Nanobody mutations against a phage protein from Bacillota

The target was a phage protein from Bacillota: MEIQVDKTLNMVDKIVNNITVDLNDEMQRQILAGYIFGVLNGLAYEESVSALDVKAIMIRIAIEKLNYETKAATELVDFLIESTKKEFHPTMNAIIHRGISAYYLYLEEKYADIRTDFTDIITVIKSS

The starting nanobody, numbered sequentially along its chain, was: QVQLQESGGGLVQAGGSLRLSCAASGSISSNYSMGWYRQAPGKQRELVAVILGRLTVYADSVKGRFTISRDNAKNTVYLQMDSLRPEDTAVYYCNAQKLLNPDENYWGQGTQVTVSS

Predicted complex (target, then binder):
């Protein structure tokens, strides 16, 4: 299966443009990274994209769209891959699974639902 | 630089209840996921429950029987264990880990829970 990098990056842009996130807040940036990684896994499942291609494109997204340096992006994506195992990091695993569901909202062009979903995640995790 | 101290373990009959506590000291903040793992003899350590803010995650084997809660003012996490079964027998370890940093992963020394039939 040939990955369509431009299509994938455009999908991520559309999702990010429809949510509110403060990338200077390290917790929010990392929640978004996990969410986007979930979206990519939804795409990869439906279009039979290899795990290596998902990793490569997620590293690129982390650098170009989430302002990670190259070494930090590689470390982040390795952490996200391990977090697909619930026992490794259950809270990041939950965030990744919300991102998987968001891919299907994206396919239905339900951007307001994606925005609500992401905002709810931030609110729940940052609760006082 | 985070120290975790478990309490509340012990011996209990099947069908009974226990409440575990884990007090955290040191440089812990609200962005740490806190919770419980357990390890029975000869088995791998497994997830029980974790909490971050109001987000909770449970292992399927304990869902509906165990309840995790957190008191941020006391830096303490609690595990209410109801309807205990002999297969819940294990050492229960408190864990604190930062959302995205594997270097910030701390463990308590464990507390024994033994459920007799």
């Amino acid at each position: 299966m040939e990955i369509q990098v431009d299509k994938t990056l455009n999908m991520v842009d559309k999702i990010v443009n429809n949510i509110t996130v403060d990338l200077n807040d390290e917790m929010q940036r990392q929640i978004l990274a996990g969410y986007i990684f979930g979206v990519l896994n939804g795409l990869a499942y439906e279009e039979s994209v290899s795990a290596l291609d998902v990793k490569a494109i997620m590293i690129r997204i982390a650098i170009e769209k989430l302002n990670y340096e190259t070494k930090a992006a590689t470390e982040l994506v390795d952490f996200l891959i391990e977090s697909t195992k619930k026992e490794f990091h259950p809270t990041m695993n939950a965030i990744i699974h919300r991102g998987i569901s968001a891919y299907y909202l994206y396919l239905e062009e339900k951007y307001a639902d994606i925005r609500t979903d992401f905002t709810d995640i931030i609110t729940v995790i940052k609760s006082s | 630089q985070v120290q975790l101290q478990e309490s509340g373990g012990g011996l209990v009959q099947a069908g009974g209840s226990l409440r575990l506590s884990c007090a955290a000291s040191g440089s812990i903040s609200s962005n740490y996921s806190m919770g419980w793992y357990r390890q029975a003899p000869g088995k791998q350590r497994e997830l029980v429950a974790v909490i971050l803010g109001r987000l909770t995650v449970y292992a399927d084997s304990v869902k509906g029987r165990f309840t995790i809660s957190r008191d941020n003012a006391k830096n303490t996490v609690y595990l209410q264990m109801d309807s205990l079964r002999p297969e819940d027998t294990a050492v229960y370890y408190c864990n604190a880990q930062k959302l995205l940093n594997p270097d910030e992963n701390y463990w308590g020394q464990g507390t024994q829970v033994t459920v007799s039939s």

All structures here were modelled, so every effect on binding is a prediction rather than a measurement.

The first variant put isoleucine in place of the nanobody's Leu55, a CDR2 residue that lay against the target's Thr91 and Ile125. It was predicted to bind far worse than the starting design, which remained the baseline. No reliable binding arrangement emerged. Isoleucine is as hydrophobic as leucine but branches closer to the backbone, so shape probably mattered here.

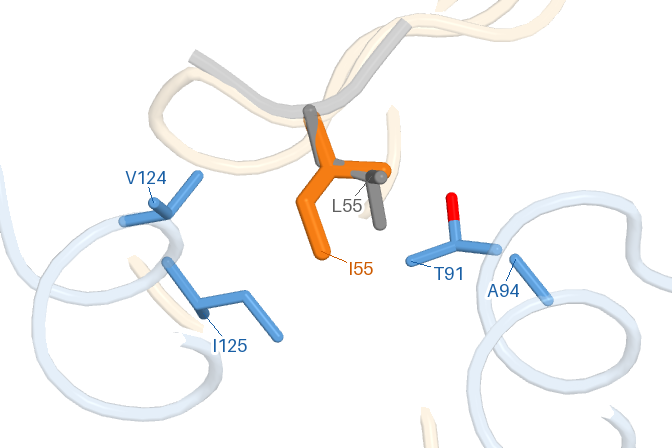
Isoleucine in place of Leu55, with the old side chain gray, the new one orange, and target residues Thr91, Ala94, Val124 and Ile125 blue. Here and below, any dashes link polar atoms that lie close in one sampled model; the text follows the consensus of the predictions, so the two can differ.

Next came valine in place of Leu52, another CDR2 residue resting on the target's Thr91 and Ile125. The predicted effect was negative. Valine still reached both partners, so the contacts alone did not explain the loss, though a shorter side chain may have filled the space less snugly.

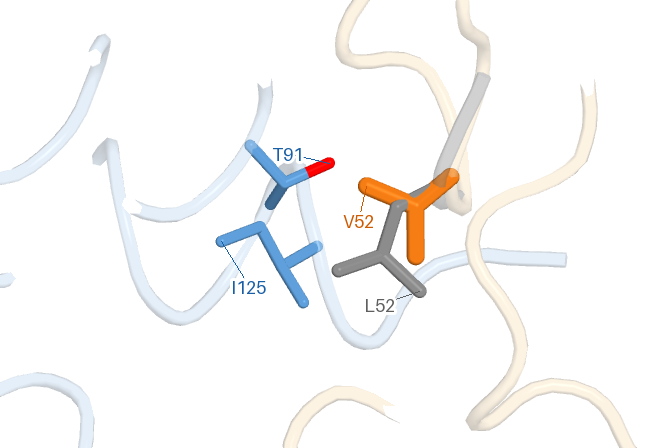
Valine in place of Leu52, beside target residues Thr91 and Ile125.

In CDR1, arginine was tried in place of Ser33, which only grazed the target's Thr91. This variant was predicted to bind much worse, and the model could not place it with confidence. Serine's light contact apparently did not mean there was room for a long, charged side chain.

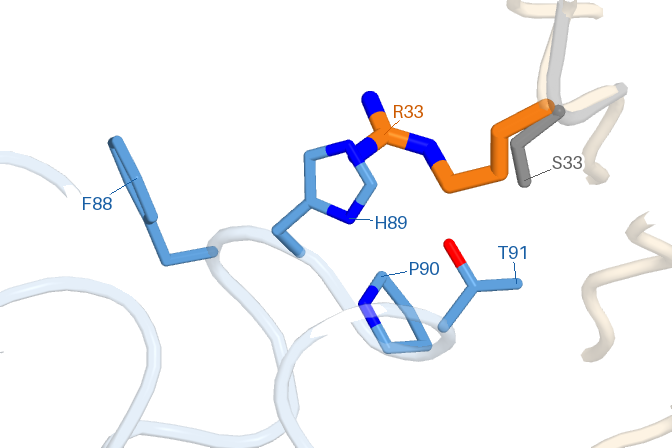
Arginine in place of Ser33, overlaid on the baseline pose near target residues Phe88, His89, Pro90 and Thr91.

Tryptophan in place of the nanobody's Leu52 changed the side chain facing the target's Thr91 and Ile125 again. The predicted effect was strongly negative, with no dependable docked structure. The broad, rigid ring was probably too large for the space leucine had occupied.

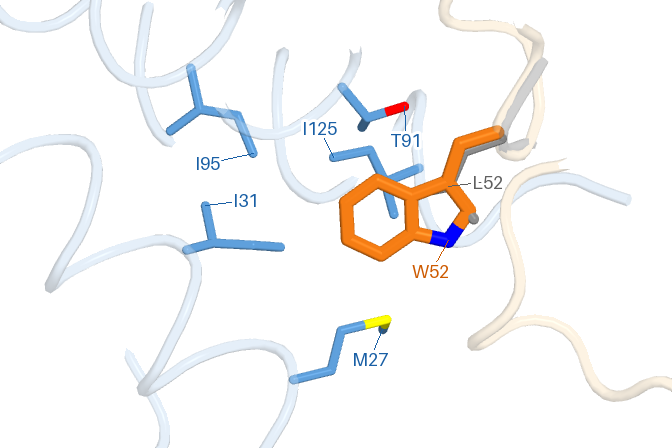
Tryptophan in place of Leu52, with target residues Met27, Ile31, Thr91, Ile95 and Ile125.

Another variant put arginine in place of Leu52, at that same contact with the target's Thr91 and Ile125. It too was predicted to bind far worse, and its position on the target was uncertain. A charged group is costly to bury, which plausibly counted against it on this largely nonpolar patch.

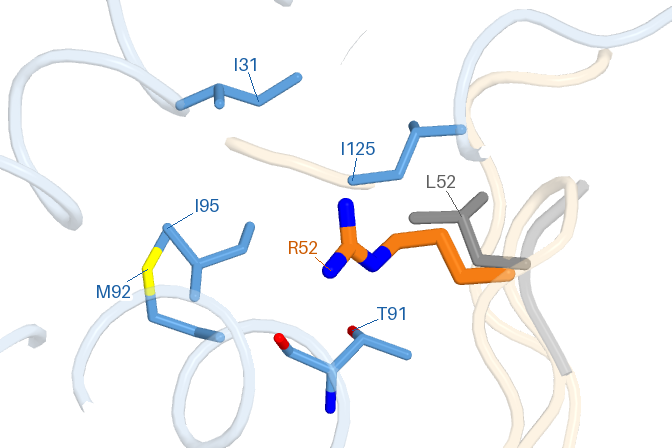
Arginine in place of Leu52, overlaid on the baseline pose among target residues Ile31, Thr91, Met92, Ile95 and Ile125.

Asparagine then went in place of the nanobody's Leu55, the other leucine touching the target's Thr91 and Ile125. The predicted effect was again strongly negative, and no convincing complex formed. Asparagine branches where leucine does but is polar. Together with the isoleucine result, this suggested that the site needed both leucine's shape and its hydrophobic surface.

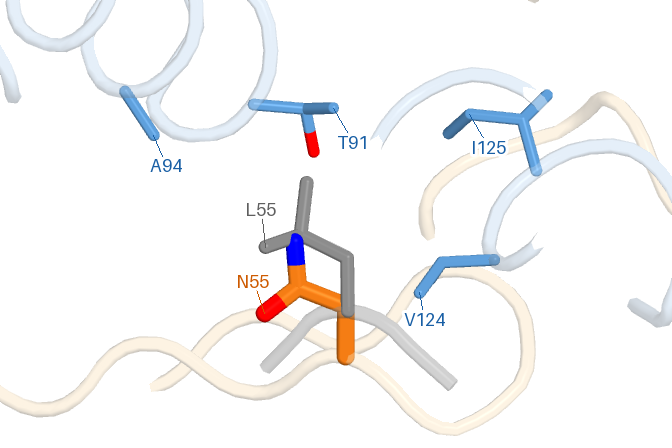
Asparagine in place of Leu55, near target residues Thr91, Ala94, Val124 and Ile125.

In CDR3, threonine was put in place of Leu100, which had leaned on the target's Gln30 and Phe79. This variant was predicted to bind better and became the baseline. Thr100 kept both contacts, hydrogen-bonded to Gln30 and also reached the target's Leu76. Its neighbor in the loop, Leu99, gained contacts with the target's Gln30 and Ile95. Removing leucine's forked tip may have let this stretch of CDR3 settle closer against the target's helices.

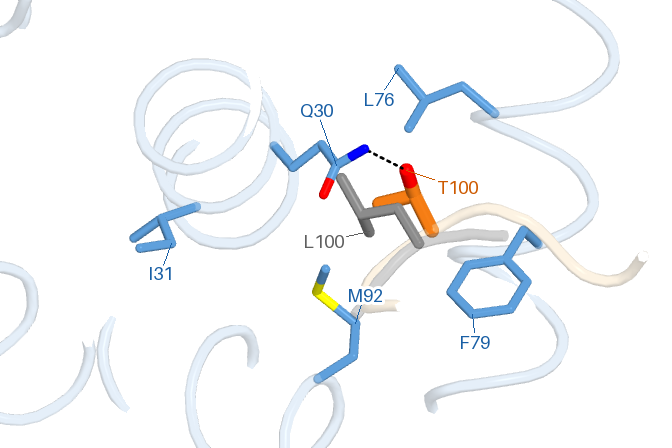
Threonine in place of Leu100, with target residues Gln30, Ile31, Leu76, Phe79 and Met92.

Arginine in place of Leu52 was then tried on the Thr100 baseline, again replacing the leucine against the target's Thr91 and Ile125. The predicted effect was negative. This time arginine held both contacts and hydrogen-bonded to the backbone of Ile125, while the nanobody's Leu55 picked up the target's Ala94. However, the nanobody's Asn31 lost the target's Met27, its Leu99 lost Met92, and its Leu47 lost a backbone hydrogen bond to Glu87. The nanobody's Lys63 also came near the target's like-charged Lys86. Accommodating arginine seemed to shift the wider interface, costing more than the new bond returned.

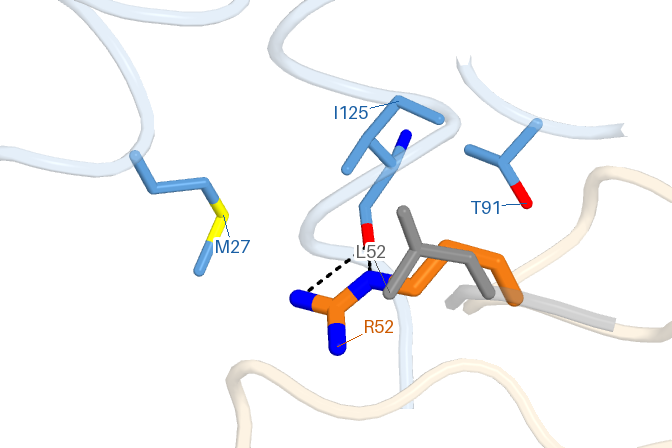
Arginine in place of Leu52 on the Thr100 baseline, with target residues Met27, Thr91 and Ile125.

The next mutation was leucine in place of the nanobody's Ser33, which in this baseline touched and hydrogen-bonded to the target's Thr91. The variant was predicted to bind much worse and had no trustworthy placement. Leucine lacks serine's hydroxyl and, like arginine earlier, adds bulk, so crowding was a likely common cause.

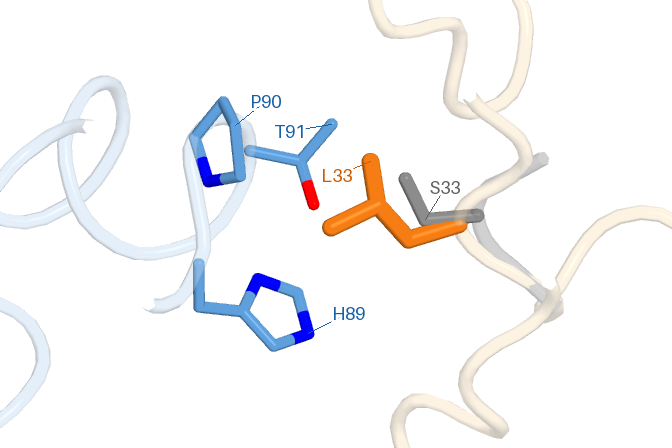
Leucine in place of Ser33, overlaid on the baseline pose beside target residues His89, Pro90 and Thr91.

Alanine was tried in place of Gly53, a CDR2 residue that just brushed the target's Val124, Ile125 and Ser127. The predicted effect was strongly negative. Alanine made contact with Ile125, but the nanobody's Arg54 no longer lay against the target's Ser127, and its Leu99 lost the target's Ile95. Glycine allows close approaches and backbone angles that other residues resist, so even a methyl group may have disturbed the turn.

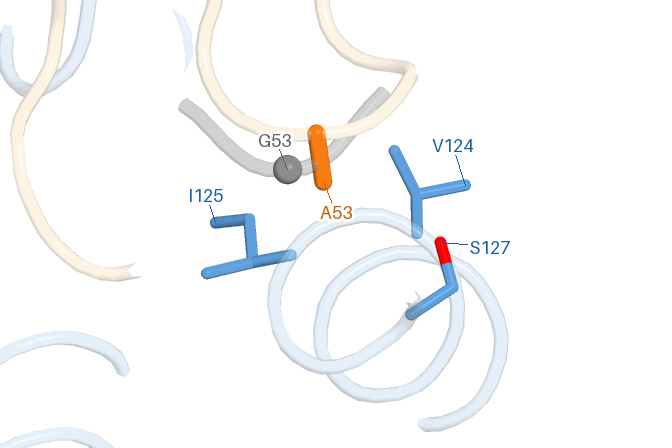
Alanine in place of Gly53, near target residues Val124, Ile125 and Ser127.

Also in CDR2, alanine went in place of Val50, which sat against the target's Pro90. The predicted effect was positive, and Ala50 joined Thr100 in the baseline. Alanine still touched Pro90, and the nanobody's Val57 gained a contact with the target's Thr91. The smaller side chain probably let the proline nestle further in, drawing the neighboring surfaces together.

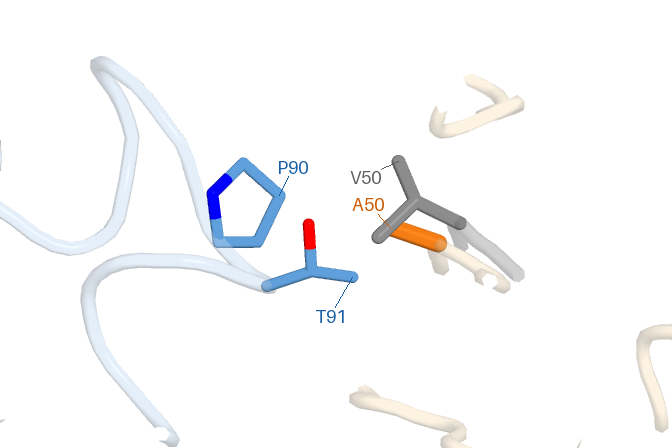
Alanine in place of Val50, beside target residues Pro90 and Thr91.

Arginine was then put in place of Leu99 in CDR3. That leucine was surrounded by the target's Gln30, Ile31, Met92 and Ile95, and its backbone hydrogen-bonded to the target's His89. The variant was predicted to bind far worse. Arginine gave up all those contacts and rested on the target's Met27 instead. The nanobody's Asn31 lost Met27, and its Thr100 lost the target's Leu76. The mostly hydrophobic pocket presumably could not house a charge, leaving the loop without its anchor.

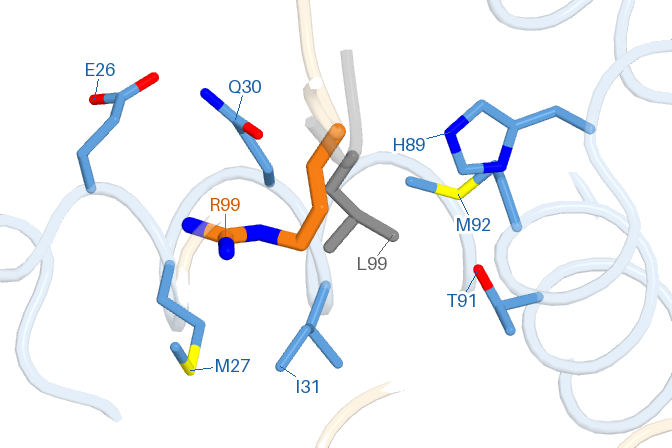
Arginine in place of Leu99, with target residues including Met27, Gln30, Ile31, His89 and Met92.

Isoleucine followed in place of the nanobody's Thr100, which hydrogen-bonded to the target's Gln30 and touched Gln30, Leu76 and Phe79. The predicted effect was neutral, so threonine stayed. Isoleucine kept those partners, bonded to Gln30 through the backbone and added the target's Met92, while the nanobody's Pro102 lost Phe79. These changes may have cancelled out, and a hydroxyl did not appear essential here.

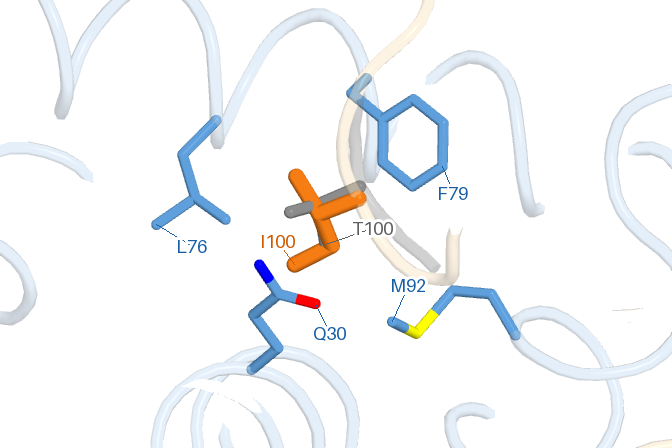
Isoleucine in place of Thr100, with target residues Gln30, Leu76, Phe79 and Met92.

Glutamate was tried in place of Gln97, a CDR3 residue that lay against the target's His89 and hydrogen-bonded to the backbone of the target's Phe88. This variant was predicted to bind worse. The His89 contact survived, but the hydrogen bond disappeared. Glutamine's amide can donate a hydrogen to a backbone carbonyl and charged glutamate cannot, which likely explained the loss.

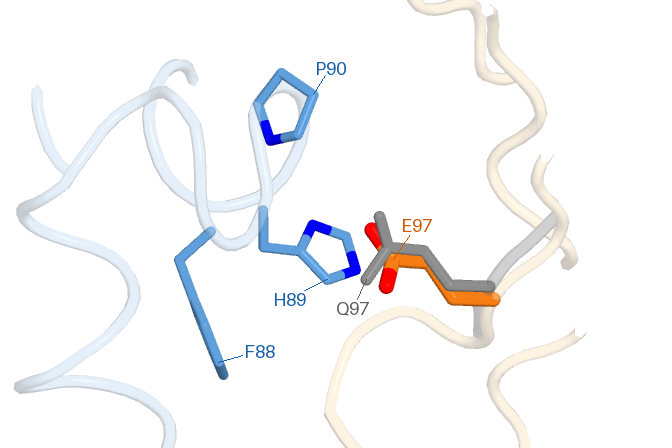
Glutamate in place of Gln97, near target residues Phe88, His89 and Pro90.

Serine was put in place of the nanobody's Thr100, with its hydrogen bond to the target's Gln30 and its contacts with Gln30, Leu76 and Phe79. It was predicted to bind about as well as the baseline, which was retained. Serine kept the bond and the Gln30 and Phe79 contacts but missed Leu76, and the nanobody's Leu99 lost the target's Ile95. Since threonine, isoleucine and serine fared alike, the earlier gain probably owed more to replacing leucine's shape than to any one side-chain interaction.

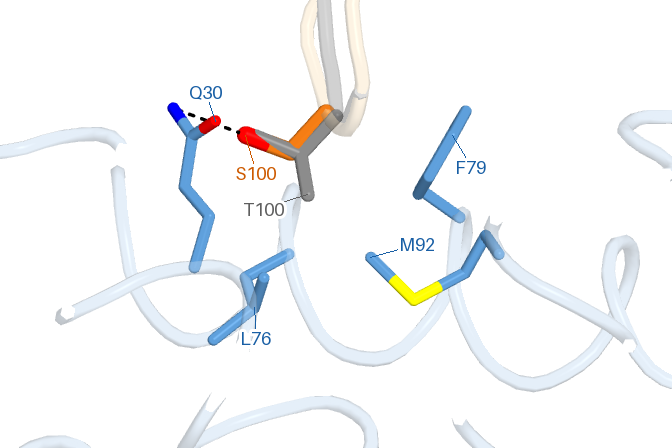
Serine in place of Thr100, with target residues Gln30, Leu76, Phe79 and Met92.

The best design overall carried alanine in place of Val50 and threonine in place of Leu100. It had a confidently modelled interface and was predicted to bind far better than the starting nanobody: QVQLQESGGGLVQAGGSLRLSCAASGSISSNYSMGWYRQAPGKQRELVAAILGRLTVYADSVKGRFTISRDNAKNTVYLQMDSLRPEDTAVYYCNAQKLTNPDENYWGQGTQVTVSS

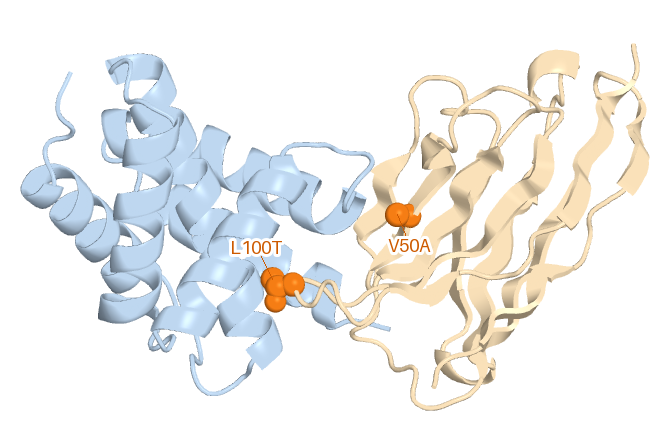
The whole final complex, with the target pale blue, the nanobody pale orange, and the changed side chains Ala50 and Thr100 as orange spheres.

For this target, the predictions favored well-fitted hydrophobic side chains at a few nanobody positions: Leu52 and Leu55 against the target's Thr91 and Ile125, and Leu99 in the pocket lined by its Ile31, Met92 and Ile95. Around these they favored small residues, with the nanobody's Ser33 at the target's Thr91, Ala50 at Pro90, and Gly53 in the CDR2 turn. Nanobody position 100, facing the target's Gln30 and Phe79, was more forgiving, accepting threonine, serine or isoleucine.

The target's loop from Lys86 to His89 offered hydrogen bonds, and the predictions favored glutamine's amide at nanobody position 97 to meet its backbone. The nanobody's Tyr37, Leu47, Tyr58 and Lys98 also bonded to that loop, though they were never varied. On the nanobody, the changes to avoid were added bulk at positions 33 and 53, altered shape or polarity at 52 and 55, a positive charge at 99, and a negative charge at 97.